Designing a minibinder for a Penicillium restriction endonuclease domain-containing protein

The site on this Penicillium restriction endonuclease domain-containing protein poses a mixed chemical problem. A strand offers backbone groups for hydrogen bonding, while the surface around it intersperses nonpolar side chains with charged ones, many of them arginines. A binder must cover the former without leaving the latter short of water or a partner.

Target sequence: MPLSTIHEAAKGAFGALFERWAGDDLNHPLVGTGAANFRGSSNRNKHPDSGWRPGYSAGGRATDWPTIAVEVVWSERRVQVEEDVKFWLTESNDQVNVAVTVTVHRRGRISVEKWRSRGPNRAPVPRQRIEIVRHPAPKCPRVSGSFRVPYEKIHTRKKPKNGSDFVLGPQEMEYIAYRVWDTQFKGRP

Starting binder, 63 residues: MTLSELIKKAAEAFKKKYPDGEFNAFEIKGLIVINAIFPENSSEKDFEFALSILDKVIKEVEK

The binder has two helices and two strands, and its second strand pairs with the target's backbone from Arg127 to Val133. All structures and outcomes here are computed rather than measured, so real binding may differ. Each step edits the baseline, meaning the best design so far.

1. Binder Val33, in the second strand, rests against target Ile132 and Met173. Is the V33R variant predicted to be a poorer binder than the baseline? Result: Yes, far poorer, and the edit is dropped. The variant cannot be placed reliably on the target, probably because a long, charged side chain fits badly against these nonpolar residues.

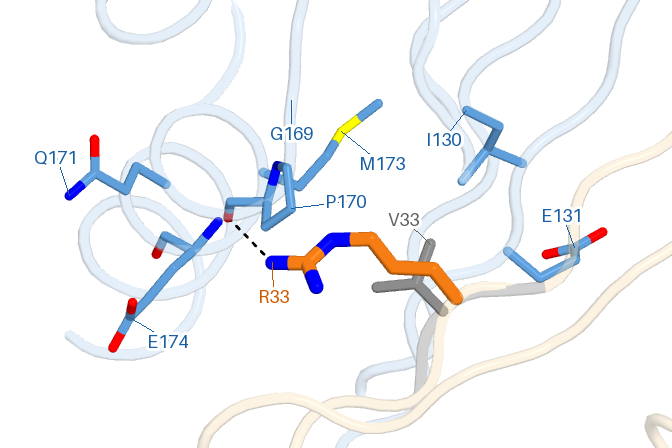
V33R near target Ile130, Pro170 and Met173, with the old side chain gray, the new one orange and target residues blue. Each close-up shows one of several predicted models, with close polar atoms joined by dashes; a bond that most other predictions lack is treated as absent in the text.

2. Binder Glu40, in a loop, forms a salt bridge with target Arg127 and a backbone hydrogen bond to target Arg116. Does E40D make the design bind better? Result: Yes, predicted binding goes up, and this becomes the baseline. Asp40 keeps the salt bridge but not the hydrogen bond, while binder Glu27 and Phe38 gain packing against target Pro138 and Arg127, respectively. The shorter acid may let the binder settle closer.

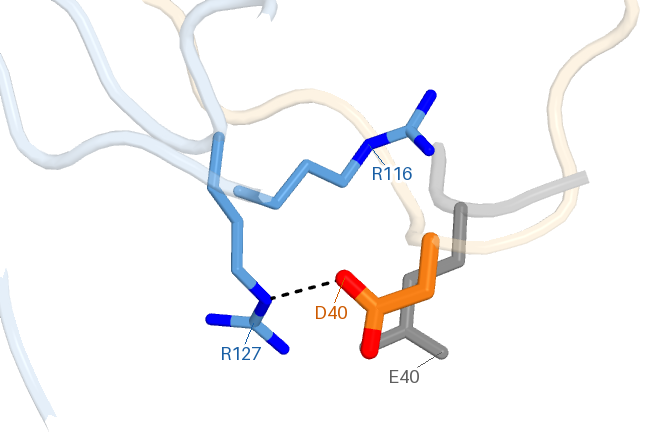
E40D with target Arg116 and Arg127.

3. Binder Ile58, in the second helix, lies against target Arg109 and Glu131. Does the design bind better with I58Y? Result: No, it is predicted to bind far worse, so Ile58 stays. Tyrosine keeps both contacts, hydrogen-bonds to Glu131 and reaches target Val133, but binder Leu54 loses target Arg129 and binder Phe26 loses target Ser144. The bulky ring may shift the binder out of position.

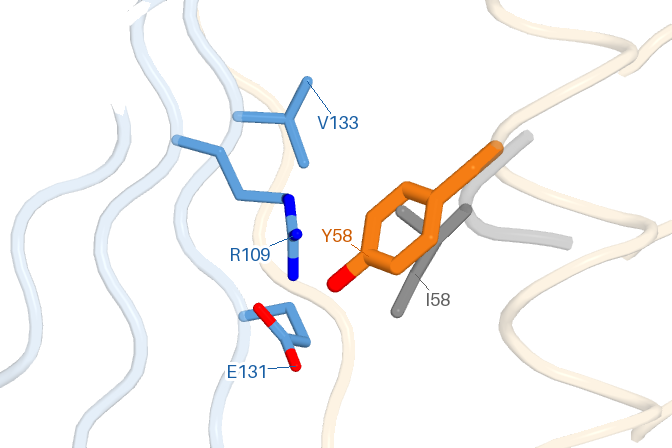
I58Y with target Arg109, Glu131 and Val133.

4. Binder Asn24, in the first strand, only grazes target Ser144 and Gly145. Should N24M be avoided? Result: Yes, predicted binding drops, and the baseline stands. Methionine meets target Val143, and contacts appear with target Lys139 and Cys140, but binder Phe26 leaves target Ser144. The longer side chain may disturb the fit along this target loop.

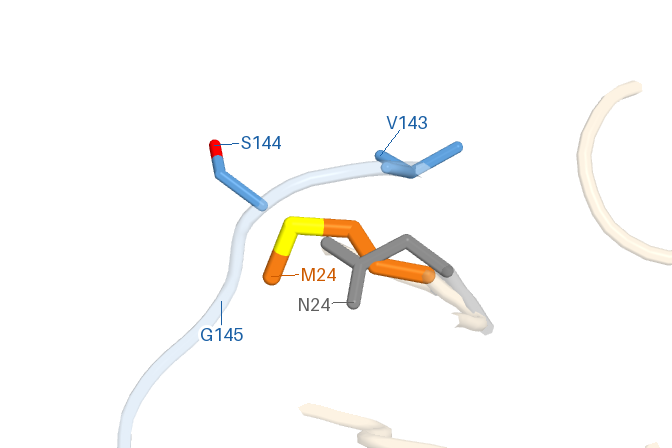
N24M with target Val143, Ser144 and Gly145.

5. Binder Asn24 therefore still sits lightly beside target Ser144 and Gly145. Would you expect N24Y to help the binder engage the target? Result: No, it is expected to hinder engagement greatly and is discarded. The ring covers target Val143 and Gly145, while binder Phe26 again loses Ser144. Room here seems limited.

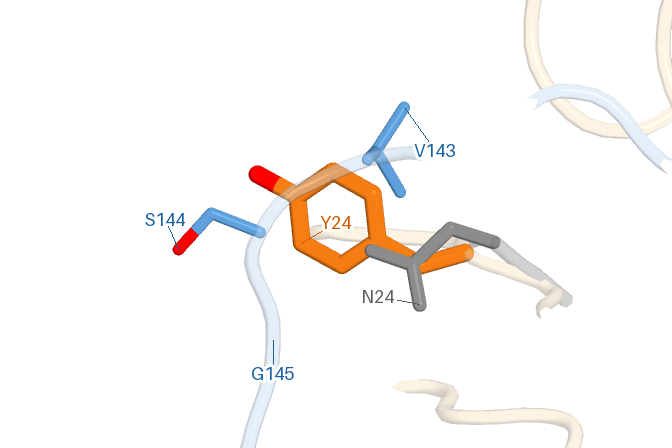
N24Y with target Val143, Ser144 and Gly145.

6. Binder Leu51, in the second helix, makes marginal contact with target Arg129. Does L51F reduce affinity? Result: No, predicted affinity stays about the same, and the baseline is unchanged. Phenylalanine reaches target Pro126 as binder Phe47 loses it, so one contact may simply replace another.

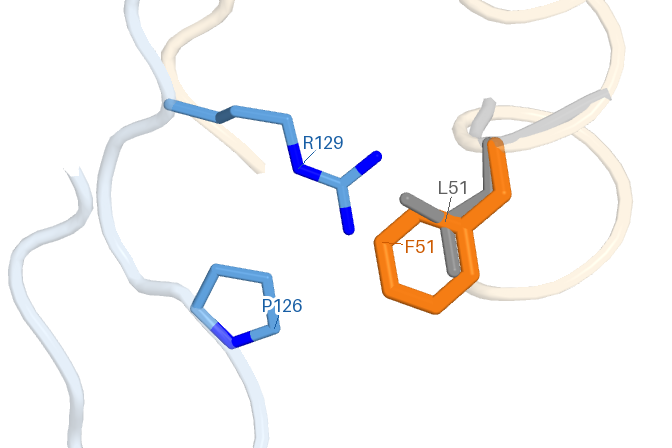
L51F with target Pro126 and Arg129.

7. Binder Lys8, in the first helix, has no lasting target contact, and binder Asn24 skims target Ser144 and Gly145. Is the K8Y/N24L variant a poorer binder than the baseline? Result: Yes, far poorer in the prediction, and neither edit is kept. Tyr8 brushes target Pro141, Leu24 meets target Val143, and binder Ser4 hydrogen-bonds to the backbone of target Lys139. The loss resembles the earlier Asn24 replacements but cannot be assigned to either edit.

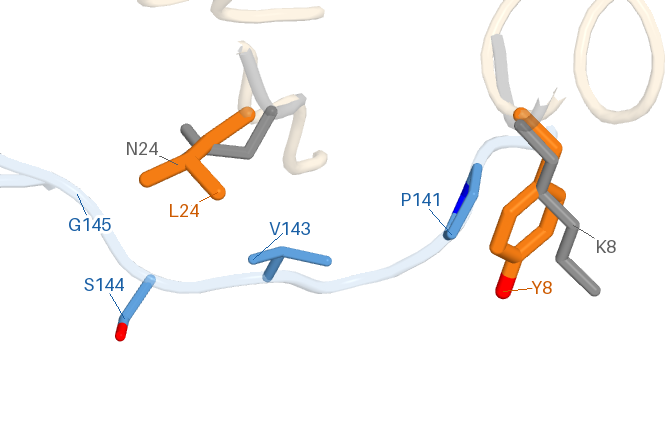
K8Y/N24L with target Pro141, Val143, Ser144 and Gly145.

8. Binder Glu27, in the first strand, leans on target Pro138. Does E27R make the design bind better? Result: No, modelled binding is worse, so Glu27 stays. Arginine gives up Pro138 and scarcely reaches target Ala137 and Cys140. The lost packing, and perhaps the charge reversal near a basic target loop, seem to outweigh contacts gained by the binder's second helix.

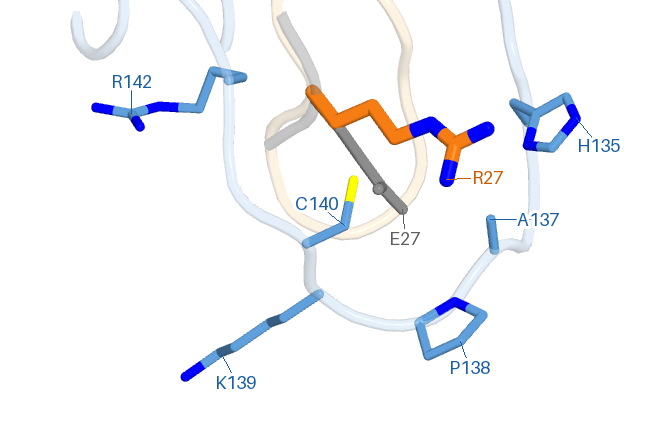
E27R with target Ala137, Pro138, Lys139, Cys140 and Arg142.

9. Binder Asn24 offers a small polar amide at the fringe of target Ser144 and Gly145. Does the design bind better with N24H? Result: No, it is computed to bind worse, and the edit is dropped. Histidine contacts target Val143, and binder Phe26 loses Ser144. Since histidine is also polar, size or shape is the likelier problem.

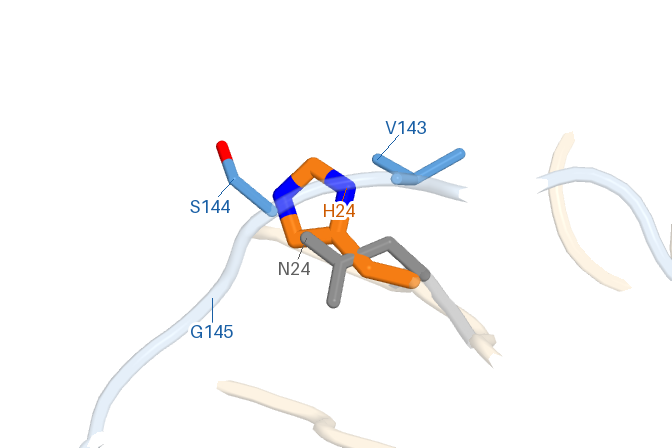
N24H with target Val143, Ser144 and Gly145.

10. Binder Ile34, in the second strand, pairs its backbone with target Glu131, while binder Glu44, in the second helix, forms salt bridges with target Arg118 and Arg122. Should I34D/E44D be avoided? Result: Yes, predicted binding drops sharply, and both edits are discarded. No dependable bound arrangement emerges. Aspartate suits strands poorly and could repel Glu131, while the shorter Asp44 might miss its arginines; either edit could be responsible.

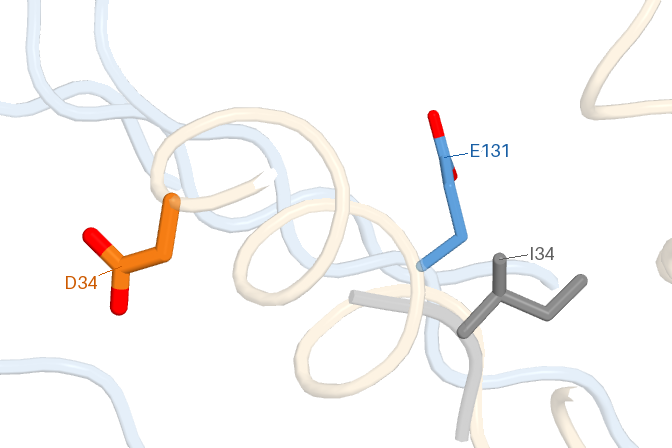
I34D beside target Glu131, with the variant laid onto the earlier design's pose.

11. Binder Phe47, in the second helix, covers target Val125 and Pro126. Would you expect F47Y to help the binder engage the target? Result: No, predicted engagement seems unaffected, so Phe47 stays. Tyrosine keeps Val125 and trades Pro126 for a hydrogen bond to target Arg116, apparently an even exchange.

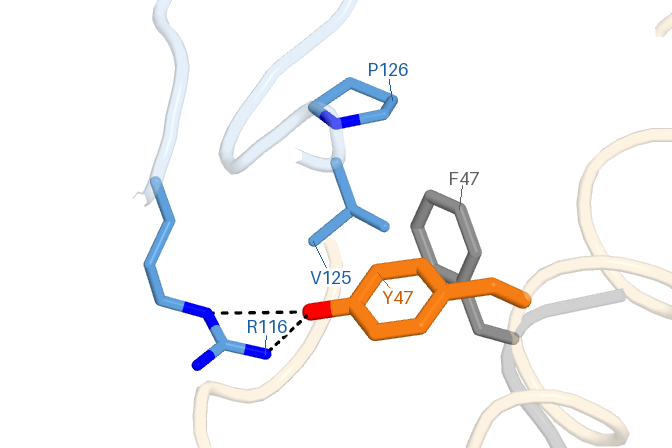
F47Y with target Arg116, Val125 and Pro126.

12. Binder Asp40, the loop residue introduced earlier, pairs its charge with target Arg127. Does D40Y reduce affinity? Result: Yes, it lowers predicted affinity, and Asp40 is retained. Tyr40 makes a backbone hydrogen bond to target Arg116, and binder Ile32 reaches target Cys140, but the salt bridge disappears. This suggests that the negative charge matters.

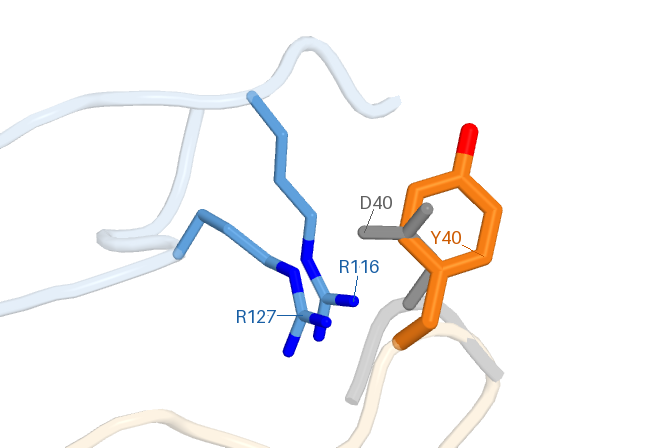
D40Y with target Arg116 and Arg127.

13. In the second strand, binder Ile32 pairs its backbone with target Val133 and touches target His135. Binder Phe38 pairs with target Arg127 and lies against it and target Pro126. Is the I32H/F38Y variant a poorer binder than the baseline? Result: Yes, it is predicted to be far poorer and is set aside. Both backbone pairings survive, and Tyr38 adds a hydrogen bond to Arg127, but His32 trades His135 for target Ala137 and Cys140. Among other shifts, binder Gly30 loses its backbone bond to His135 and binder Leu31 leaves target Ile132. The losses cluster near His32, though neither edit is tested alone.

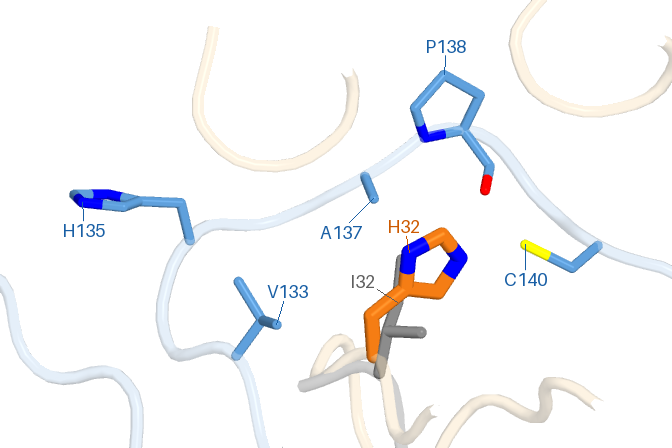
I32H with target Val133, His135, Ala137 and Cys140.

14. Binder Val61, late in the second helix, sits against target Val133. Does V61N make the design bind better? Result: No, predicted binding is far worse, so Val61 stays. Asparagine touches target His135 instead, and although the helix gains packing elsewhere, binder Glu44 loses its salt bridge to target Arg122. A polar amide is probably a poor substitute in this nonpolar contact.

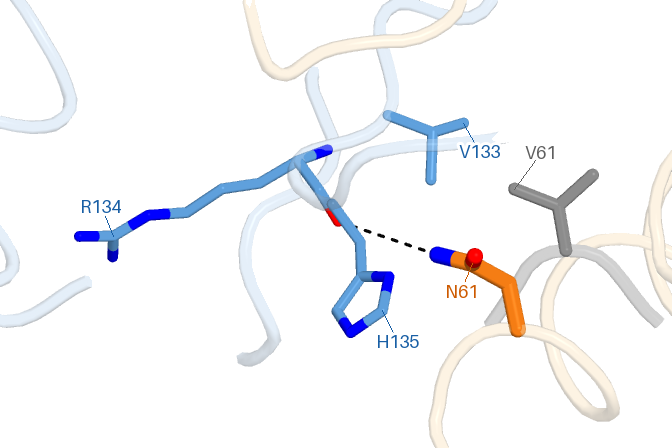
V61N with target Val133, Arg134 and His135.

15. Binder Leu31, at the start of the second strand, nestles against target Ile132 and Trp181. Does the design bind better with L31M? Result: Yes, it is predicted to bind better and becomes the baseline. Methionine keeps both contacts, adds target Glu174 and Ala177, and pairs its backbone with target His135. Its flexible, unbranched chain may fit more easily between the target's strand and helix.

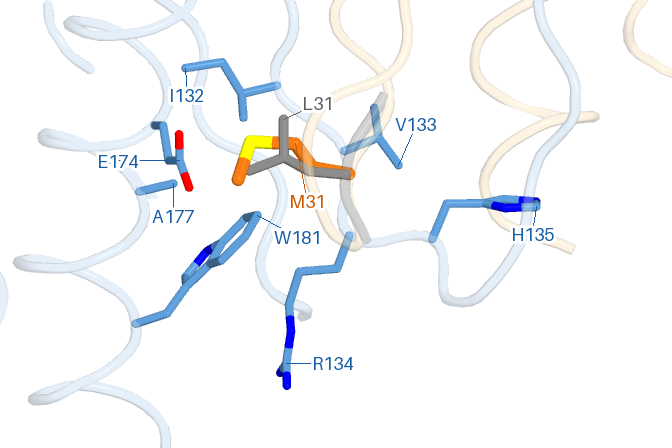
L31M with target Ile132, His135, Glu174, Ala177 and Trp181.

16. Binder Lys8 still has no consistent target partner, while binder Ile28, in the first strand, contacts target Pro170 and Glu174. Should K8E/I28S be avoided? Result: No, it boosts predicted binding, and both edits join the baseline. Ser28 hydrogen-bonds to Glu174, and Glu8 just brushes target Pro141. Binder Met31 trades target Ala177 for Met173, and binder Val33 loses target Ile132. The new hydrogen bond may help, as may extra negative charge near a basic surface, but their contributions cannot be separated.

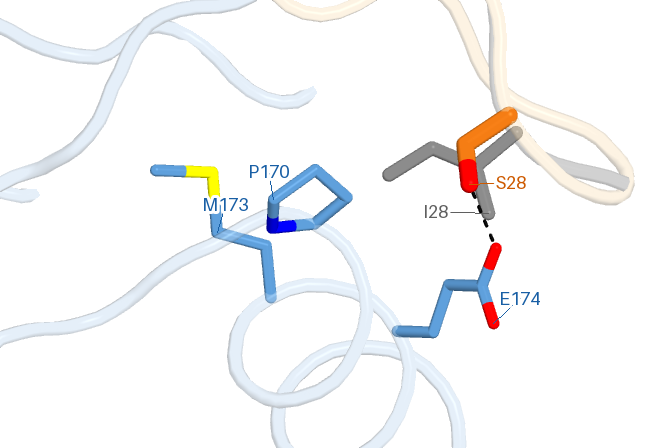
I28S with target Pro170, Met173 and Glu174.

17. Binder Ser4, in the first helix, touches target Pro141. Would you expect S4E to help the binder engage the target? Result: No, modelled engagement is about the same, and the edit is not kept. Glutamate retains Pro141 and adds target Cys140 but forms no salt bridge, which may explain why little changes.

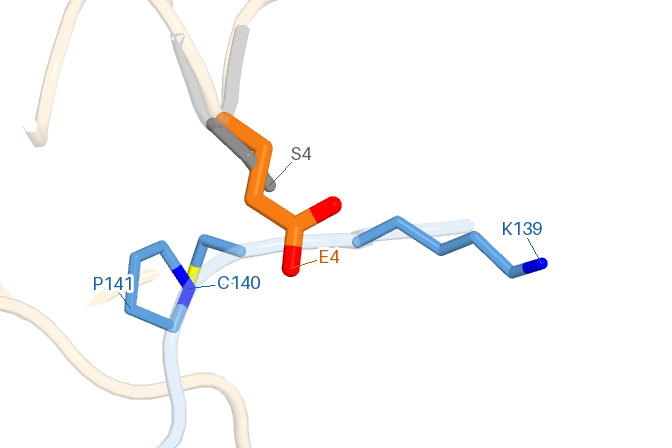
S4E with target Lys139, Cys140 and Pro141.

The best design overall comes from step 16. It carries K8E/I28S/L31M/E40D and is predicted, with a confidently modelled interface, to bind far better than the start.

Final binder: MTLSELIEKAAEAFKKKYPDGEFNAFESKGMIVINAIFPDNSSEKDFEFALSILDKVIKEVEK

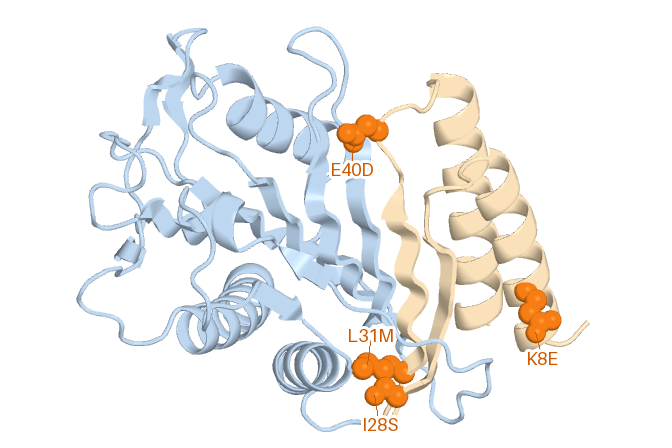
The whole final complex, with the target pale blue, the binder pale orange and side chains that differ from the start as orange spheres.

The predictions favor a binder whose backbone, from Gly30 to Phe38, pairs with the target from His135 back to Arg127. Nonpolar side chains support that pairing: flexible binder Met31 against target Ile132 and Trp181, and compact binder Val33 against target Met173. Alongside, binder Ile58 and Val61 favor modest aliphatic side chains, while binder Phe26 covers target Val143 to Gly145 and Pro170. Binder position 47 accepts either phenylalanine or tyrosine.

Among polar residues, the predictions favor a short acid at binder position 40, which in the final design forms salt bridges with target Arg116 and Arg127. They also favor keeping binder Asn24 and Glu27, and adopting binder Ser28, beside target Glu174, together with binder Glu8.

On the binder, they disfavor arginine at 27 or 33, bulkier residues at 24, tyrosine at 40 or 58, asparagine at 61, and the pairs I32H/F38Y and I34D/E44D. An added contact is no guarantee of better predicted binding, so each edit is best judged by its effect on the whole interface.